Student: How does a small helical protein grip a site rich in asparagine, glutamine, basic residues and loop backbone, all of which water already solvates well? The target is a bacterial DUF1697 domain-containing protein, and the design is a 66-residue minibinder.

Target sequence: MKYVALLRGINVGKGVRVPMKTLKALLEELGLGDVATYLNSGNVVFSSSLSVPELTRLLEDELERAFGAKIRTLVKTSAEMIAIAESIPSEWGNGQGEQTYVAYLFSDVDQPGLVSALPVKMEFLTIFYTPGAIVWNIKRENYNRSHITKIVGHSSYARMTTRNVNTARKLAALCAEP

Starting binder: NKELEKIVKEYEKVTEKSVVKVFKKANKLLKRSKDPKIKEELFAIMDDMIDLFFSKKPFLEAIAAQ

Backbone model:
Amino acid sequence: MKYVALLRGINVGKGVRVPMKTLKALLEELGLGDVATYLNSGNVVFSSSLSVPELTRLLEDELERAFGAKIRTLVKTSAEMIAIAESIPSEWGNGQGEQTYVAYLFSDVDQPGLVSALPVKMEFLTIFYTPGAIVWNIKRENYNRSHITKIVGHSSYARMTTRNVNTARKLAALCAEP
Amino acid sequence: NKELEKIVKEYEKVTEKSVVKVFKKANKLLKRSKDPKIKEELFAIMDDMIDLFFSKKPFLEAIAAQ
Repeated sequence: MKYVALLRGINVGKGVRVPMKTLKALLEELGLGDVATYLNSGNVVFSSSLSVPELTRLLEDELERAFGAKIRTLVKTSAEMIAIAESIPSEWGNGQGEQTYVAYLFSDVDQPGLVSALPVKMEFLTIFYTPGAIVWNIKRENYNRSHITKIVGHSSYARMTTRNVNTARKLAALCAEP
Repeated sequence: NKELEKIVKEYEKVTEKSVVKVFKKANKLLKRSKDPKIKEELFAIMDDMIDLFFSKKPFLEAIAAQ
């Protein structure tokens, strides 16, 4: 089965440095099939016969052993990645006039009620839940009024991994490849 | 394409202190390049810097001004 692993908090500021070449080699040594890394934020497409809980445990344990720090790792099936990307209005982009993001959710916060708990101003953004993720779009002029940056301080933020819509669509396209 | 290679190396080592500068260098090359392969790589690394530094307010403000 094809999966995507999304590493949280690597290669930024005080976060652990994980070179993508090293990450690919490590995952191949673990016996994962067809390993392909995408960008420094730590997106990995691969195949395995293991379940999501087994893969999460395996990856987190081996990443901590290899890099010396706990790296929270979100594992999604290719079907989930494709469905999340398909839920996003095709006209939503990430550019000069707007920002669109996907917050991929760990299972313990993956519920429709999460959106209403976030400290955001609904009149200044469009935000919705889809199974496995929260998606939002903000017009540039509304960015500060939306309070979107306050999600960083919300207790659920540690259980999210955010990517912009272009990355989300690219990962889904990689999942759809034969 | 030595200019792209230099930007990619800086991106691979990007930090909170360097990210705005690296992003601006990438955007500058993007605007004057006509090679579709170079443009695609620049879009990808610029998007990745947004993802890497999503929680860093000074960077988000700098890119919103672009």

Tutor: It has to replace the hydrogen bonds to water that it displaces, while covering what nonpolar surface it can. All the structures and binding outcomes we discuss are computed predictions, not measurements. Each trial alters the best design so far, called the parent sequence.

Student: What does Y11H do in the binder's first helix?

Tutor: Predicted affinity is about the same, so the parent sequence stays. Tyrosine lies against target N40 and hydrogen-bonds to its backbone. Histidine keeps the packing without that bond, which suggests the bond matters little at this stage.

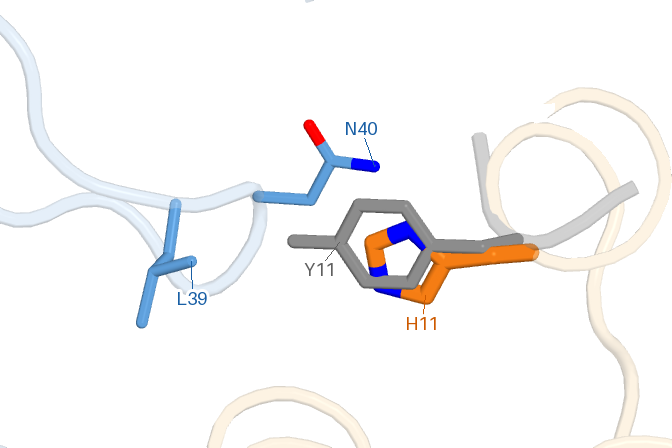
Y11H is shown with the old side chain gray, the new one orange, and target L39 and N40 blue. The close-ups each come from a single predicted structure, whose polar contacts are dashed; the description keeps to bonds found in a majority of the models.

Student: And A64E, in the fourth helix?

Tutor: It is computed to be favorable and is carried forward. The alanine's backbone bonds to target R140, whereas glutamate has no lasting partner. The binder shifts, bringing its E16 against target G13 and its D51 against target Y101, so the benefit may be indirect.

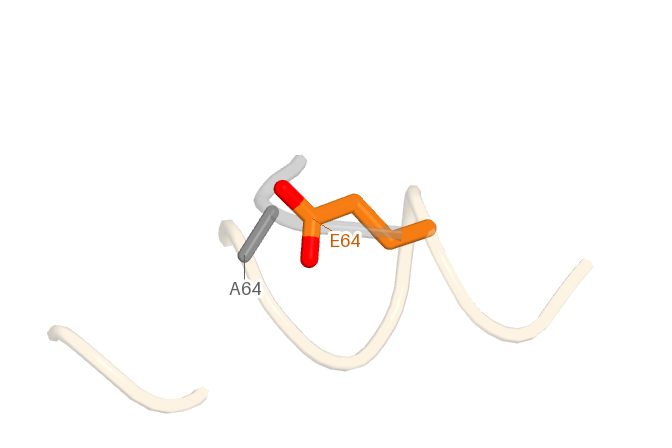
A64E is shown with the old binder laid onto the new pose and no target residue close enough to draw.

Student: What comes of E16L+A44Y?

Tutor: Predicted affinity falls sharply, and the pair is dropped. In the binder's loop, leucine loses the glutamate's contact with target G13. In the third helix, tyrosine presses on target Y38 and L39, which alanine only grazes. The binder moves and its Y11 loses hold of target N40, but neither substitution can be blamed alone.

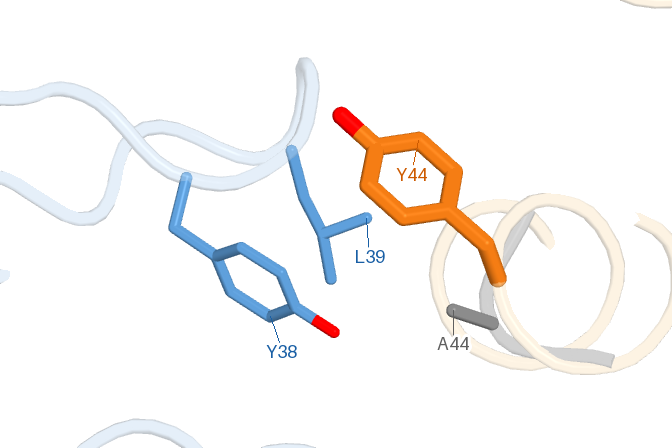
A44Y is shown beside target Y38 and L39.

Student: How about A44D+K56A?

Tutor: The predicted effect is strongly negative, with no reliable placement of the binder, so neither is kept. Aspartate would put a charge beside target Y38 and L39, which may be costly. Binder K56, in a loop, has no stable target contact, though its replacement could also contribute.

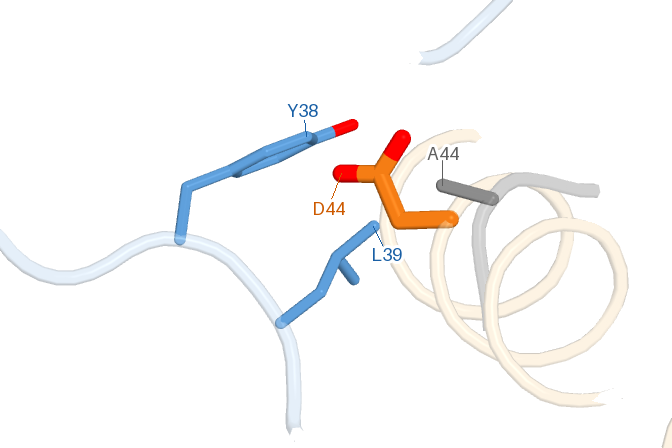
A44D is shown with target Y38 and L39.

Student: What happens with F53Y+E61W?

Tutor: This is expected to be a stronger binder, and both substitutions enter the parent sequence. In the third helix, phenylalanine rests on target G13, while tyrosine, with its added hydroxyl, hydrogen-bonds to target R17. Position 61, in the fourth helix, has no persistent contact before or after. The pose also changes, settling binder F59 against target Q99, R140 and Y143. The credit belongs to the pair.

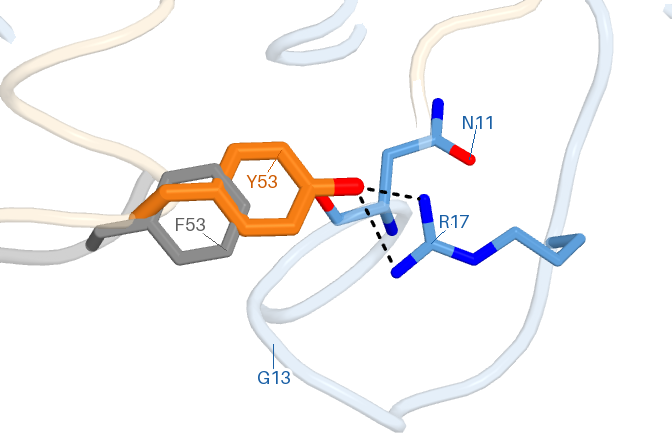
F53Y is shown among target N11, G13 and R17.

Student: What about K57I, in the loop after the third helix?

Tutor: It is computed to be unfavorable, so lysine stays. Lysine has no regular partner, and isoleucine only brushes target Y143. As the binder shifts, its W61 takes the place of its F59 against target Q99, R140 and Y143, apparently a poorer arrangement.

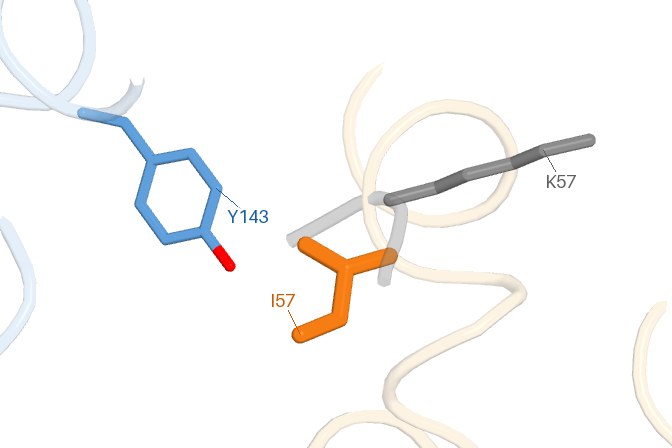
K57I is shown near target Y143.

Student: How does D47P fare?

Tutor: Predicted affinity drops steeply, and aspartate is retained. Binder D47 hydrogen-bonds to target N166, while the proline variant has no dependable pose. Proline cannot make that side-chain bond and lacks the backbone NH that a helix uses, so it may also distort the third helix.

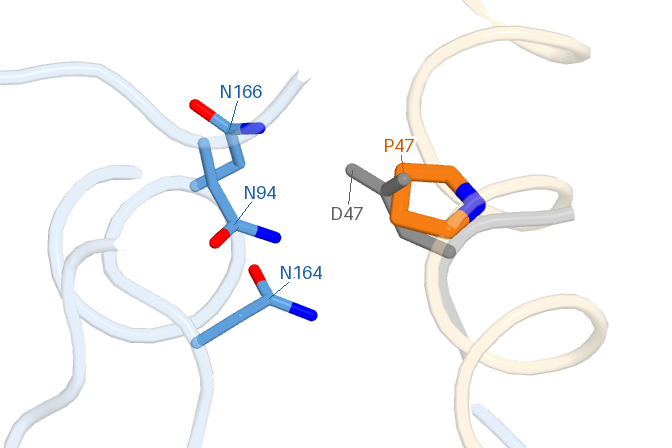
D47P is shown with the variant laid onto the earlier design's pose, beside target N94, N164 and N166.

Student: Back at position 11, what does Y11K do?

Tutor: A weaker binder is expected, so tyrosine remains. In this parent sequence, Y11 packs against target L39 and N40 and hydrogen-bonds with N40. Lysine keeps only the bond from its own backbone, and in the shifted pose binder D51 loses target Y101 and binder Y53 loses target R17. Since histidine is tolerated in the starting design, a flat ring may be what suits this spot.

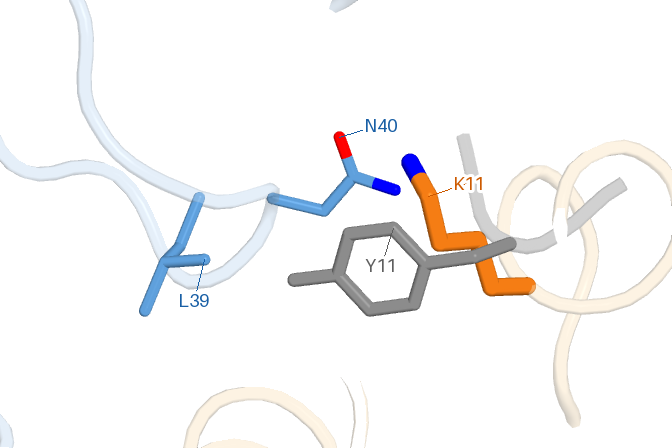
Y11K is shown against target L39 and N40.

Student: And E40Q+F43K, both in the third helix?

Tutor: The predicted effect is neutral, leaving the parent sequence as it is. Binder E40 just reaches target K170, while glutamine makes no lasting contact, and neither does either residue at position 43. Binder D47 loses its bond to target N166, and binder F59 loses target Q99 and R140, without evident net cost.

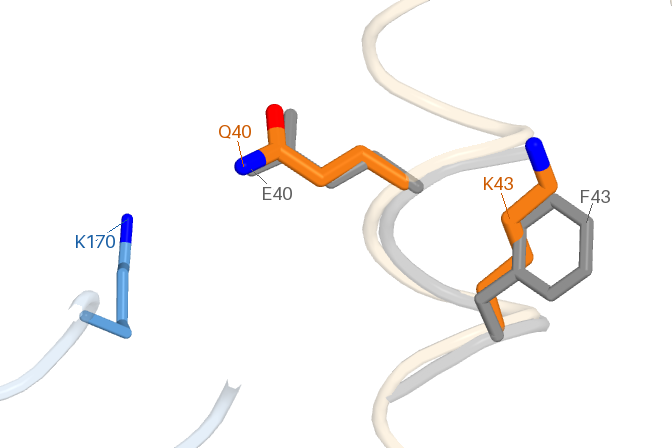
E40Q+F43K is shown with target K170.

Student: What does the D51I trial give?

Tutor: It is computed to be highly unfavorable and is discarded. From the third helix, aspartate hydrogen-bonds to target Y101 and N164 and also packs against Y101. With isoleucine, no trustworthy pose emerges. A hydrocarbon side chain would probably cover those polar groups without satisfying them.

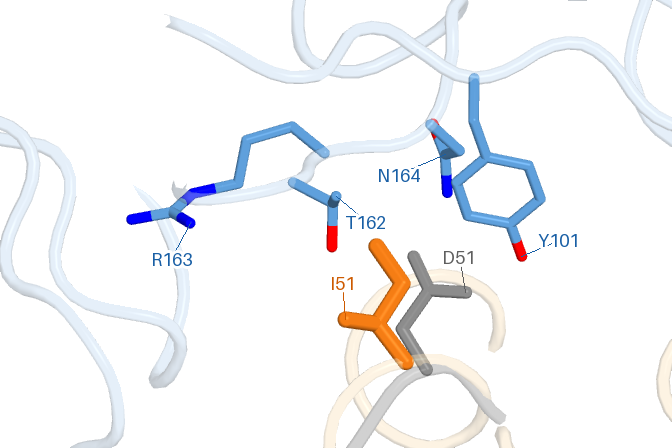
D51I is shown among target Y101, T162, R163 and N164.

Student: What about F43K alone?

Tutor: Predicted affinity rises, and K43 joins the parent sequence. Neither side chain consistently touches the target, so the contacts do not explain the gain. Because E40Q+F43K is neutral on the same background, E40Q seems to offset it.

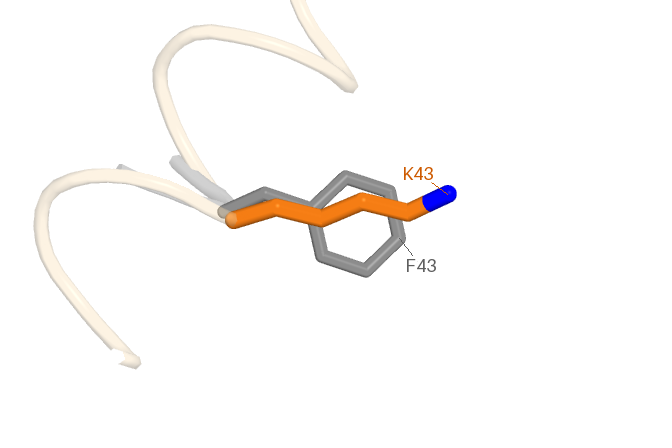
F43K is shown with no target residue near enough to draw.

Student: What is the effect of W61S?

Tutor: The variant is expected to be a much weaker binder, so tryptophan stays. In the current parent sequence, W61 lies on target G95 and Q96, contacts that serine does not maintain. The binder moves, and its Y53, P58 and F59 lose target R17, Y143 and E98, respectively. A broad ring over a glycine-containing loop plausibly steadies the whole pose.

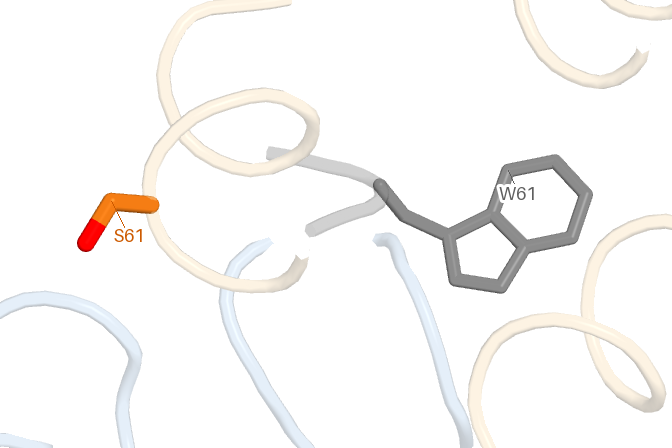
W61S is shown with the old binder laid onto the new pose and no target residue within drawing range.

Student: And D48L, in the third helix?

Tutor: Its predicted effect is large and negative, and it is not adopted. Aspartate touches target L39 and hydrogen-bonds to the backbone of N40 and S41 and to the S41 side chain. Leucine packs against the same residues, but its side chain cannot accept hydrogen bonds. The pose shifts, and binder Y11 and L52 lose contacts with that loop too. Packing appears unable to replace the carboxylate.

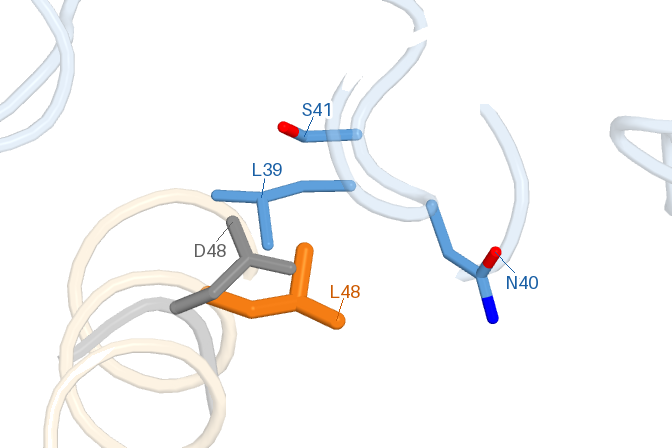
D48L is shown beside target L39, N40 and S41.

Student: How does L52H+F59W turn out?

Tutor: Predicted affinity falls a long way, so both are set aside. Binder L52 nestles among target N11, V12, N40 and S41, with a backbone-to-backbone bond to G13, and histidine keeps only V12 and S41. Binder F59 contacts target E98, Q99, R140 and Y143, and tryptophan keeps only Y143. Binder D48 also loses its bonds to the target backbone. Either new ring could fit poorly, and this trial cannot separate them.

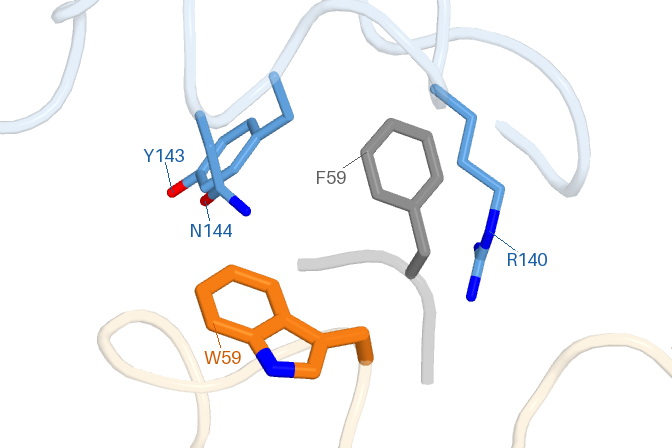
F59W is shown with the old binder laid onto the new pose, near target R140, Y143 and N144.

Student: What follows from E12Y+P58A?

Tutor: The pair is computed to be unfavorable and is not kept. In the first helix, glutamate skims target K21 and N40, while tyrosine packs against target M20 and L39. In the binder's loop, however, alanine loses the proline's contact with target Y143, and neighboring F59 leaves target E98, Q99 and R140 as the pose changes. Those losses may outweigh the new packing, though either substitution could cause them.

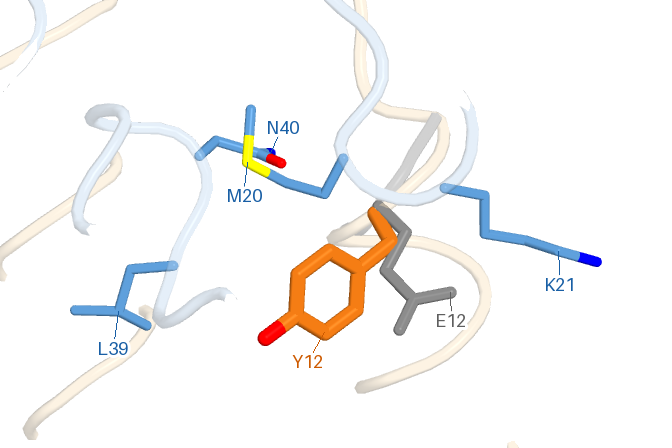
E12Y is shown among target M20, K21, L39 and N40.

Student: Which design is best overall?

Tutor: The one carrying F43K+Y53 in place of F53, along with both fourth-helix substitutions: in full, F43K+F53Y+E61W+A64E. It is expected to be a far stronger binder than the starting design, and its interface is predicted with confidence.

Final binder: NKELEKIVKEYEKVTEKSVVKVFKKANKLLKRSKDPKIKEELKAIMDDMIDLYFSKKPFLWAIEAQ

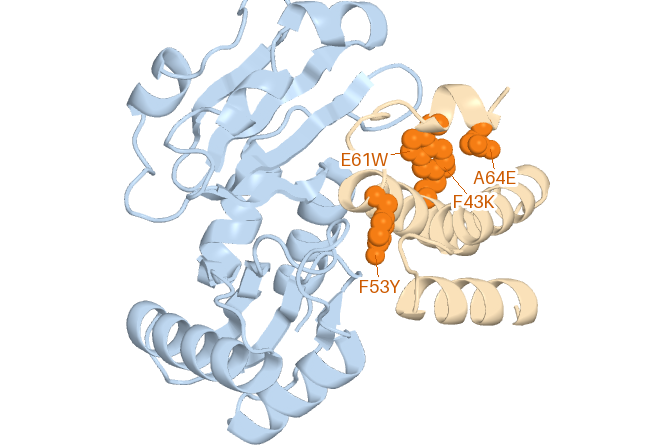
The whole final complex is shown with the target pale blue, the binder pale orange, and the side chains that differ from the start as orange spheres.

Student: So what does this target want from a binder?

Tutor: The predictions favor a helix that offers short hydrogen-bond acceptors to the target's polar groups: binder D48 for target N40 and S41, binder D51 for target Y101 and N164, and binder D47 for target N166, although that last bond may be dispensable.

Around them, they favor a ring at binder position 11 against target L39 and N40, and tryptophan at 61 over target G95 and Q96. They also support leucine at 52 between the target's N11 and N40 loops, tyrosine at 53 for target R17, and proline at 58 with phenylalanine at 59 by target Y143, though these are tested only in pairs. Binder K43 and E64 are favored without any steady contact.

The predictions argue against hydrophobic replacements at 48 or 51, proline at 47, lysine at 11, isoleucine at 57 and serine at 61, and less certainly against bulk or charge at 44. At this site, extra local packing tends not to pay in the predictions when established contacts are lost with it.